The target is a GTPase from Methanomicrobiales.

Target sequence: MGSYMQDSPILLFVYNLDSGVLQSIHDYSTMKTESAGGEISPLSRLTHSPLGMKKEWKRFIKELKIPSRSLDRNEFFHEFGRRPITFPIVLLKKGTELSILITTDEIKACGELHDLIQLVERRIENR

Starting minibinder sequence: SPARERHIAQVQALIAEVENNKLSEAELAEVRSKLRAVLKDAGKTNPLARYLYHIVMTGEDSDLDESNAEELVNALKAVLAALRQ

The two are predicted to dock like this:
């Protein structure tokens, strides 16, 4: 008899990037101008600076009661396959089940990092 | 430029030091201090390096002082990319 396996939830923060989550100089330029015609990930703009993850975001992730992972698009496709979703996105994984926790449009609607943090907290609490 | 090439070489050496060794907390702090010195010097002629120096010194958007070795390497690589612009 094997141990009974329990579905533990995991948050997936999936960035609209092809090669990692750390921001480049391109993202620095975009962060400095609101009119840059940014094709950067809206999630990256909220959570990262040119030198890495913002202090408030790192603290939030560390203090989360649910484990989380950050992925780029290629990592997501490699692990989960192609899916009819847009990026960036926040997903909740329970075992083999993926559900959308926060949509791309909702991420774009966050004006600052605190808005994203509050939104994640509310969505986790209601689950 | 000779200064730009020197700064690039300095950052590359820091990356190698962190990647090739198991550094103590004190040794990682020395690498962070050297990175700040490179950014300060580069900032005299490079506005992007000057901006990155201010980010590092104020801690506004990054907690470099609290970073582990992996995070420090990622920051060093971001600085390297900036210097190559």
């Amino acid at each position: 008899m094997g141990s009974y396996m329990q579905d533990s939830p995991i948050l997936l923060f999936v960035y609209n990037l092809d090669s990692g989550v750390l921001q480049s100089i391109h993202d620095y330029s975009t962060m400095k101008t609101e009119s840059a015609g940014g094709e950067i990930s809206p999630l990256s703009r909220l959570t990262h600076s040119p030198l890495g993850m913002k202090k408030e975001w790192k603290r939030f992730i560390k203090e989360l009661k649910i484990p989380s992972r950050s992925l780029d698009r290629n990592e997501f496709f490699h692990e989960f396959g192609r899916r009819p979703i847009t990026f960036p996105i926040v997903l909740l994984k329970k075992g083999t089940e993926l559900s959308i926790l926060i949509t791309t449009d909702e991420i774009k609607a966050c004006g600052e990092l605190h808005d994203l943090i509050q939104l994640v907290e509310r969505r986790i609490e209601n689950r | 430029s000779p200064a730009r090439e020197r700064h690039i070489a300095q950052v590359q050496a820091l990356i190698a030091e962190v990647e090739n060794n198991k550094l103590s907390e004190a040794e990682l702090a020395e690498v962070r201090s050297k990175l700040r010195a490179v950014l300060k010097d580069a900032g005299k002629t490079n506005p992007l390096a000057r901006y990155l120096y201010h980010i590092v010194m104020t801690g506004e958007d990054s907690d470099l002082d609290e970073s582990n070795a992996e995070e420090l390497v990622n920051a060093l690589k971001a600085v390297l990319a900036a210097l190559r612009q």

Every effect described here rests on how a modelled interface is rated, so structures and outcomes alike are computed rather than measured.

## Design 1: position 71

Swapping E to V at position 71, in the binder's fourth helix, reduces predicted binding. Neither this design nor the starting one can be placed reliably on the target, so there are no contacts to explain the drop. The starting design remains the parent sequence, the best so far and the base for the next swap.

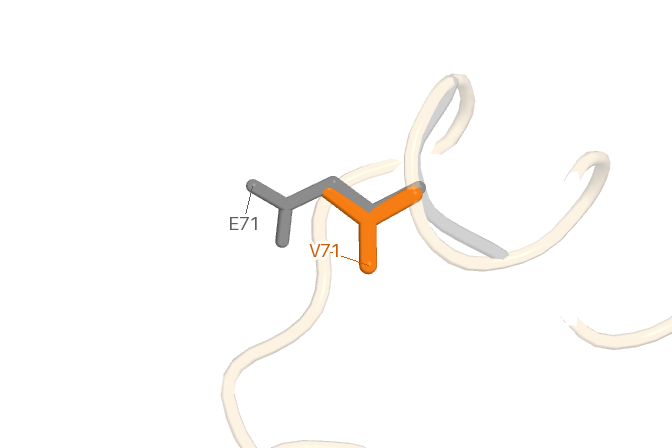
E to V at position 71, with the old side chain gray and the new one orange; target residues, otherwise blue, are too distant to draw. Here and below, any dashes link polar atoms that lie close in one sampled model; a bond that most other predictions lack is treated as absent in the text.

## Design 2: position 78

With A to V at position 78, also in helix 4, computed binding goes up. The binder now takes a well-defined position, with its V78 against target V21 and L51. Valine's branched side chain probably reaches a hydrophobic patch that alanine is too small to cover. This design becomes the parent sequence.

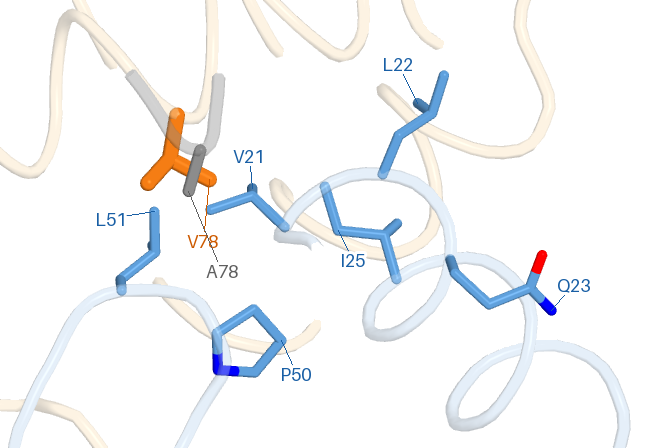
A to V at position 78, with target V21, L22, Q23, I25, P50 and L51.

## Design 3: position 56

V to A at position 56, in helix 3, leaves predicted binding essentially unchanged. Either residue only grazes target L51, which suggests that the valine contributes little. Elsewhere, binder L48 moves from target H26 to Y28, while binder Y51 and Q85 lose their packing against target S29 and L22, respectively. The swap is not kept.

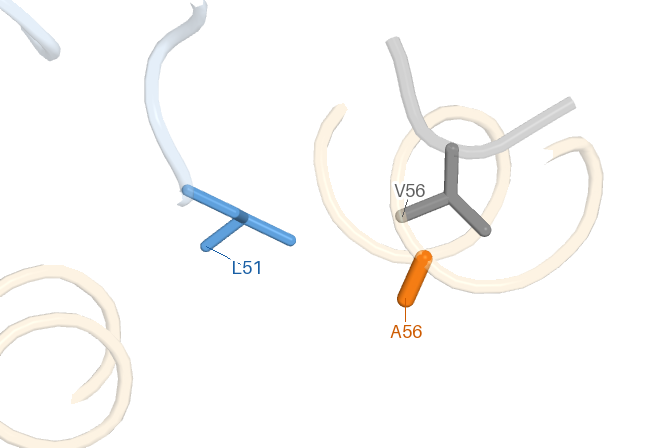
V to A at position 56, beside target L51.

## Design 4: position 71

The design carrying E to N at position 71 is predicted to bind more weakly. In the parent sequence, binder E71 forms a salt bridge with target K58, whereas the variant has no dependable placement. Asparagine is shorter and neutral, so losing the charge pair is a likely cause, consistent with the earlier drop for valine. E71 stays.

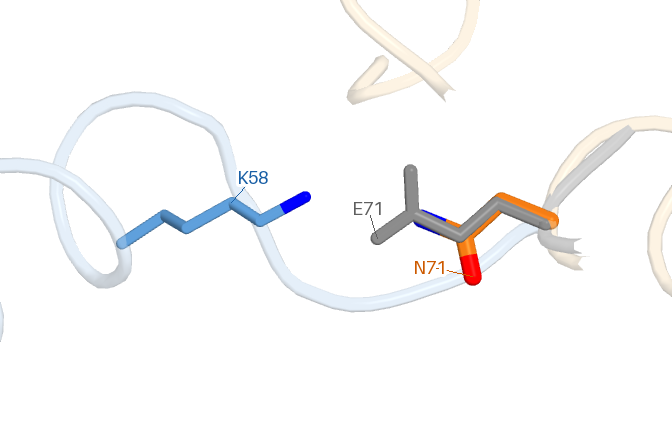
E to N at position 71, overlaid on the parent complex near target K58.

## Design 5: positions 62 and 63

Two loop swaps, S to T at position 62 and D to E at position 63, together bring computed binding down. Beforehand, binder S62 brushes target K55, and binder D63 lies against target K58 in a salt bridge. Afterwards, the binding arrangement is uncertain. Threonine's branch or glutamate's extra length may disturb the loop, but their effects cannot be separated. Both are discarded.

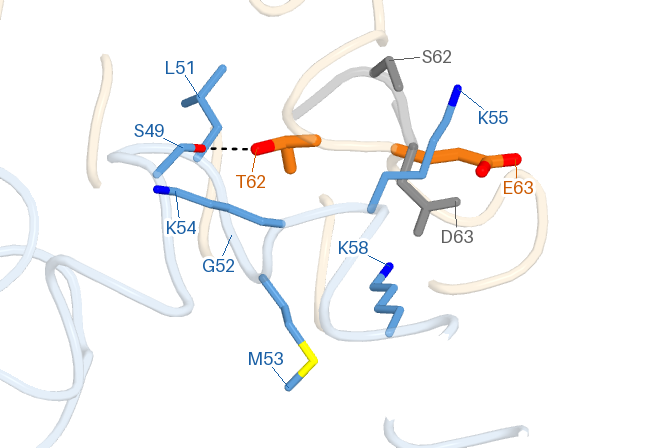
S to T at position 62 and D to E at position 63, with target residues including L51, K55 and K58.

## Design 6: position 52

L to M at position 52, in helix 3, is expected to reduce affinity sharply. Binder L52 rests on target P50 and L51, and with methionine the binder no longer docks convincingly. Both side chains are hydrophobic, so shape seems to matter: compact, branched leucine may fit this surface better than a flexible, unbranched chain. The parent sequence keeps L52.

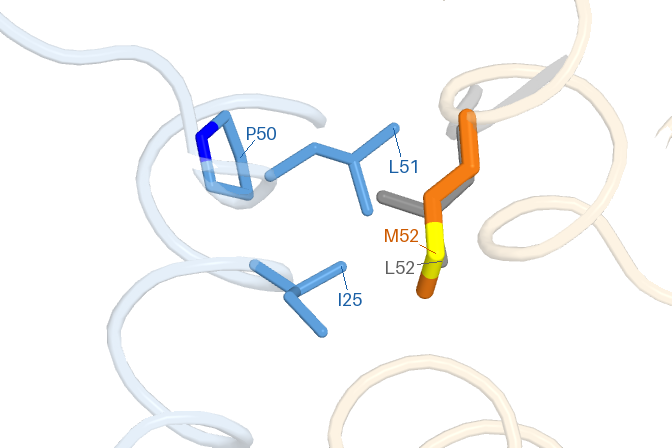
L to M at position 52, overlaid on the parent complex with target I25, P50 and L51.

## Design 7: position 51

Predicted binding is greatly reduced by Y to H at position 51. The binder's tyrosine extends from helix 3 to meet target Y28 and S29, while the histidine variant cannot be positioned with confidence. A smaller, more polar ring probably covers this part of the target helix less well. Tyrosine is retained.

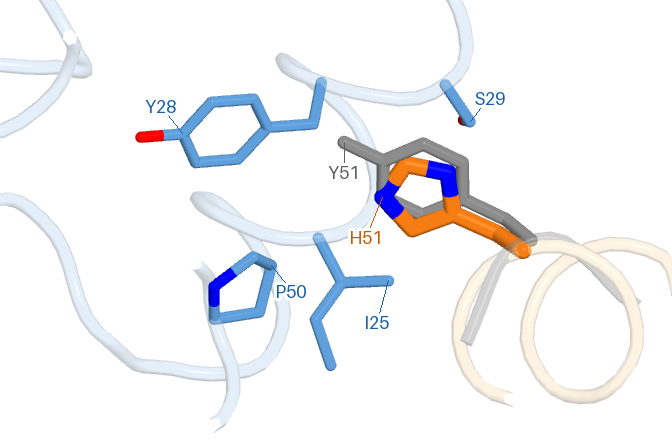
Y to H at position 51, overlaid on the parent complex with target I25, Y28, S29 and P50.

## Design 8: positions 61 and 66

When D to H at position 61 is combined with E to Q at position 66, computed binding goes down steeply. The original loop residues make only light contacts, binder D61 with target S49, G52 and M53, and binder E66 with target K55. The variant has no settled placement. Removing negative charge near a lysine-rich stretch of the target could be responsible, though neither swap is isolated. Neither is carried forward.

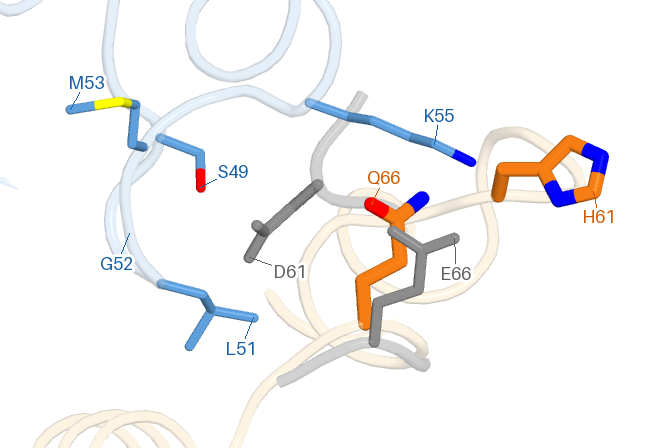
D to H at position 61 and E to Q at position 66, with target S49, L51, G52, M53 and K55.

## Design 9: position 62

With S to F at position 62, the binder is predicted to bind much more tightly. Where serine only skims target K55, phenylalanine lies against target L51 and G52. Glycine has no side chain, so it plausibly leaves room for a flat ring to approach the backbone while covering the neighbouring leucine.

Binder I55 also gains packing with target P50, and binder D61 forms a hydrogen bond with target K55, backbone to backbone. The ring may therefore help seat the whole loop. This design is the new parent sequence.

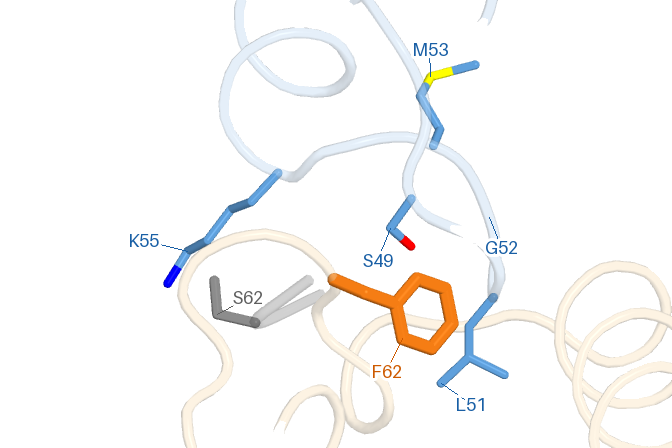
S to F at position 62, with target S49, L51, G52, M53 and K55.

## Design 10: position 81

Computed binding holds about level after A to V at position 81, in helix 4. Alanine sits at the edge of contact with target V21, L22 and I25, and valine presses more fully against the first two. The closer packing brings no clear benefit here, so the parent sequence stands.

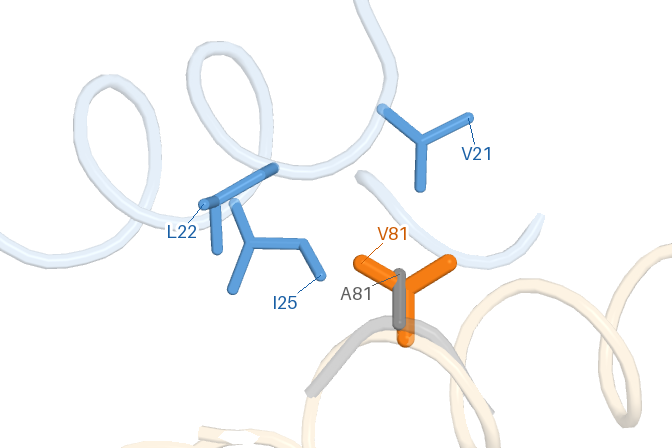
A to V at position 81, facing target V21, L22 and I25.

## Design 11: position 52

Swapping L to F at position 52 reduces predicted binding. Phenylalanine meets target P50 and L51, as leucine does, but binder Y51 loses its packing against target S29. The bulkier ring may nudge helix 3 out of place. Together with the methionine result, this suggests a preference for leucine's shape, and L52 remains.

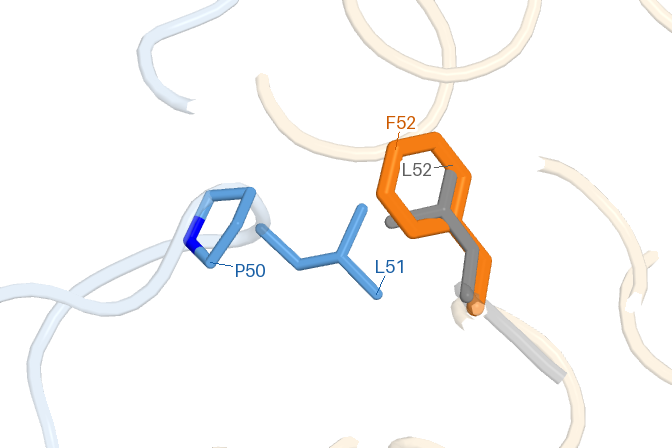
L to F at position 52, with target P50 and L51.

## Design 12: positions 66 and 81

Pairing E to D at position 66 with A to V at position 81 is expected to enhance affinity. In the parent sequence, binder E66 has a backbone hydrogen bond to target K58. D66 keeps it and adds a salt bridge to the same lysine, while binder V81 again settles against target V21 and L22.

Since V81 alone makes no clear difference on this parent sequence, the gain probably depends on D66, alone or in combination. Its shorter side chain may place the charge better. Both swaps enter the parent sequence.

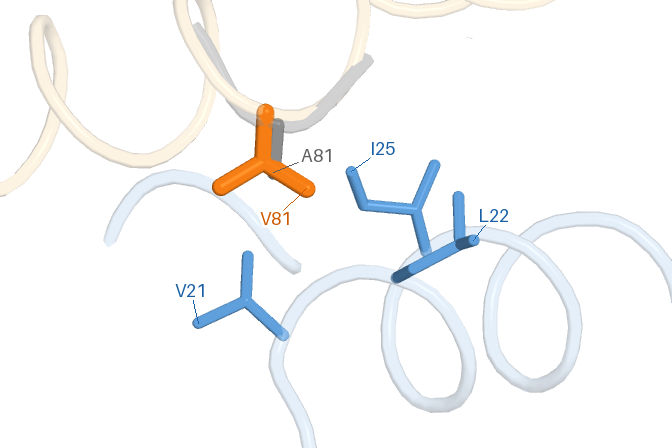
A to V at position 81 in the paired design, with target V21, L22 and I25.

## Design 13: position 60

Predicted binding is about unchanged by E to D at position 60. Both versions of this loop residue carry a negative charge and make only glancing contact with target K55. Length seems to matter little for an acid so loosely engaged, and E60 is kept.

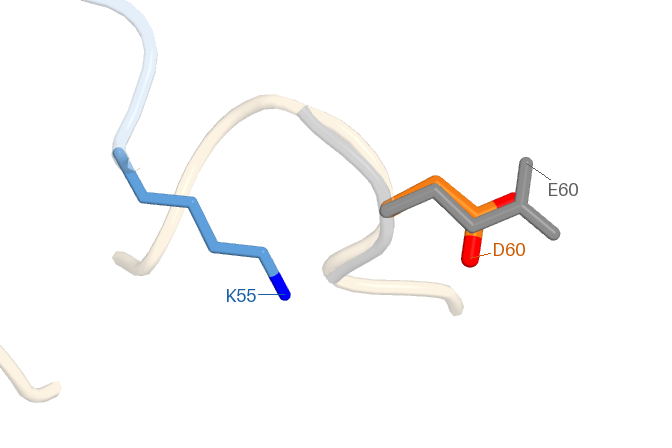
E to D at position 60, near target K55.

## Design 14: position 56

V to W at position 56 sends computed binding far down. Despite its size, tryptophan has no more than valine's marginal contact with target L51. Binder F62 gains contact with target S49, but binder D66 loses its salt bridge to target K58. Given that alanine is tolerated here, the likely problem is excess bulk disturbing the nearby loop. The swap is dropped.

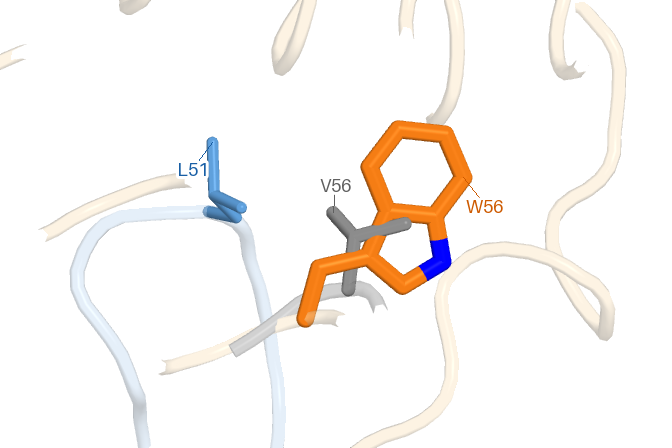
V to W at position 56, beside target L51.

## Design 15: position 78

The design with V to I at position 78 is predicted to bind about as tightly as the parent sequence. Both side chains nestle against target V21, I25 and L51. The patch apparently accepts either branched hydrophobic residue, with nothing gained from the extra carbon. V78 stays.

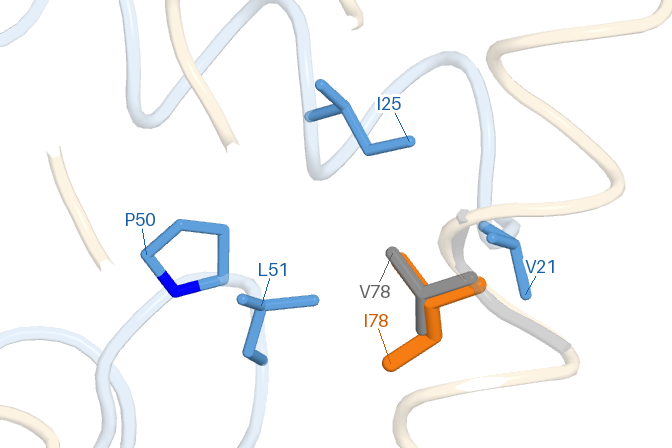
V to I at position 78, with target V21, I25, P50 and L51.

## Design 16: positions 48 and 60

Together, L to M at position 48 and E to L at position 60 lower computed binding. Binder L48, in helix 3, leans on target H26, whereas M48 finds no consistent partner. Binder position 60 still grazes target K55 but loses its charge. Binder V81 gains target I25, while binder Y51 and Q85 lose target S29 and L22, respectively. Lost packing or lost charge could explain the drop, and neither swap is kept.

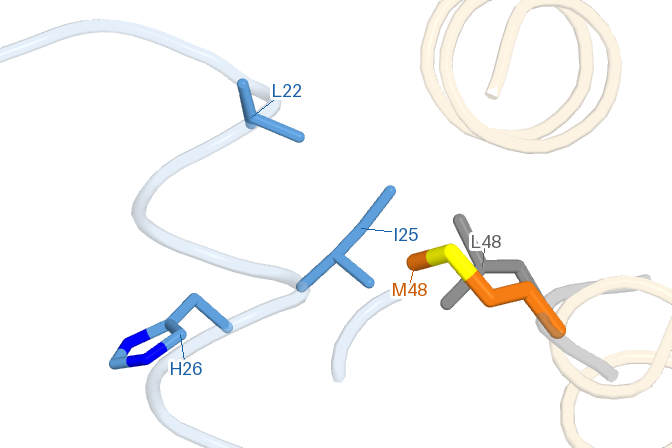
L to M at position 48, with target L22, I25 and H26.

## Design 17: positions 59 and 78

A large loss of affinity is expected from G to V at position 59 combined with V to T at position 78. Binder G59 makes a backbone hydrogen bond to target K55, and binder V78 covers target V21, I25 and L51. The variant lacks a reliable binding geometry. Valine may restrict a loop that needs glycine's freedom, and threonine brings a hydroxyl to a hydrophobic patch. Either could be at fault, and both are left behind.

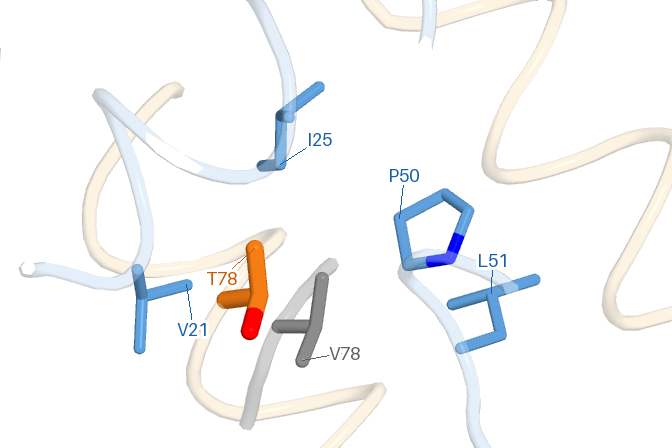
V to T at position 78, overlaid on the parent complex with target V21, I25, P50 and L51.

## Design 18: positions 63 and 85

With D to Y at position 63 and Q to R at position 85, the binder is predicted to bind far more weakly. Its loop position 63 stays against target K55, but its last residue trades packing with target L22 for faint contact with target I25 and S29. The binder shifts, and its L48 and Y51 lose target H26 and S29, respectively. That movement may explain the loss, but cannot be assigned to either swap. The parent sequence is retained.

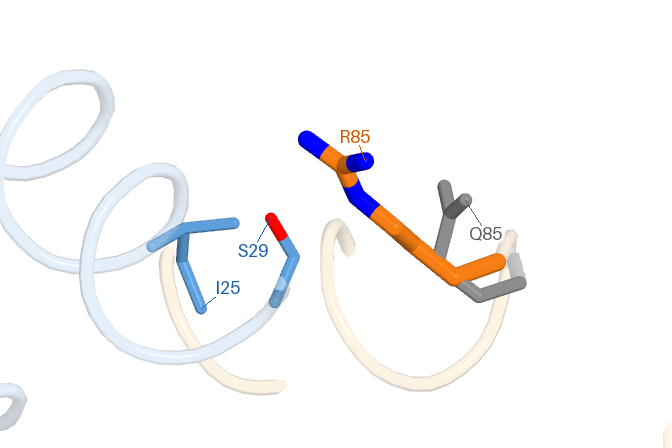
Q to R at position 85, with target I25 and S29.

## Design 19: positions 66 and 85

Predicted binding is reduced by D to E at position 66 together with Q to T at position 85. Binder E66 only brushes target K58, without the hydrogen bond and salt bridge of D66. Binder T85 preserves the contact with target L22, and binder L48 gains target I25. The weakened link to the lysine is the likelier cause, in line with design 12, although a contribution from T85 cannot be excluded. Neither swap is adopted.

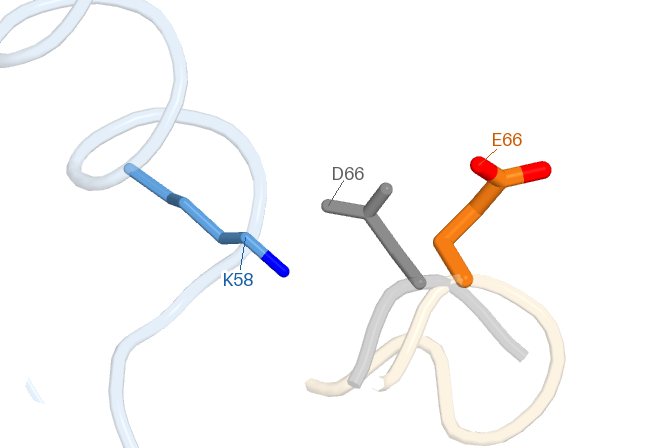
D to E at position 66, with target K58.

## The resulting binder

The best overall is design 12, which is predicted to bind far more tightly than the start. It carries S to F at position 62, E to D at position 66, and A to V at positions 78 and 81.

Final sequence: SPARERHIAQVQALIAEVENNKLSEAELAEVRSKLRAVLKDAGKTNPLARYLYHIVMTGEDFDLDDSNAEELVNALKVVLVALRQ

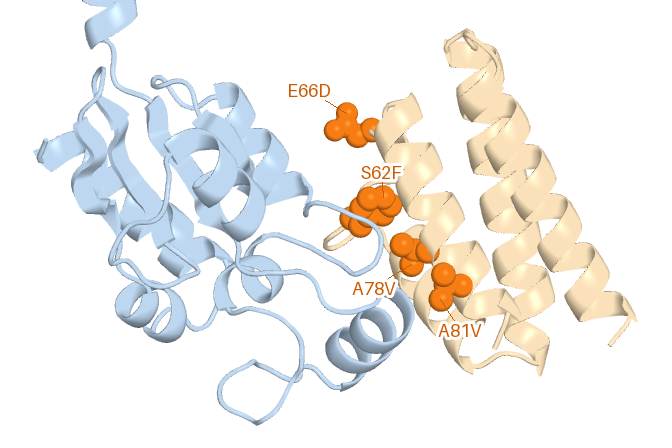
The final complex, with the target pale blue, the binder pale orange and side chains that differ from the start as orange spheres.

## What this target wants

The predictions favor hydrophobic cover for the target's P50 to G52 loop and its helical V21, L22 and I25. The clearest gains come from an aromatic ring at binder position 62 and valine at 78, where isoleucine serves about equally well. Binder L52, I55, A75 and V81 complete this surface. Tyrosine is favored at binder position 51, where it lies against target I25, Y28 and S29 and hydrogen-bonds to the backbone of Y28.

Around the target's lysines, the predictions favor acidic side chains and a closely fitted loop. Binder D66 and E71 pair with target K58, while binder G59 and D61 make backbone hydrogen bonds with target K55.

Single swaps argue against methionine or phenylalanine at binder position 52, histidine at 51, tryptophan at 56 and a neutral residue at 71. Paired swaps add less certain warnings against removing the loop's acids, replacing G59, making position 78 polar or placing arginine at 85.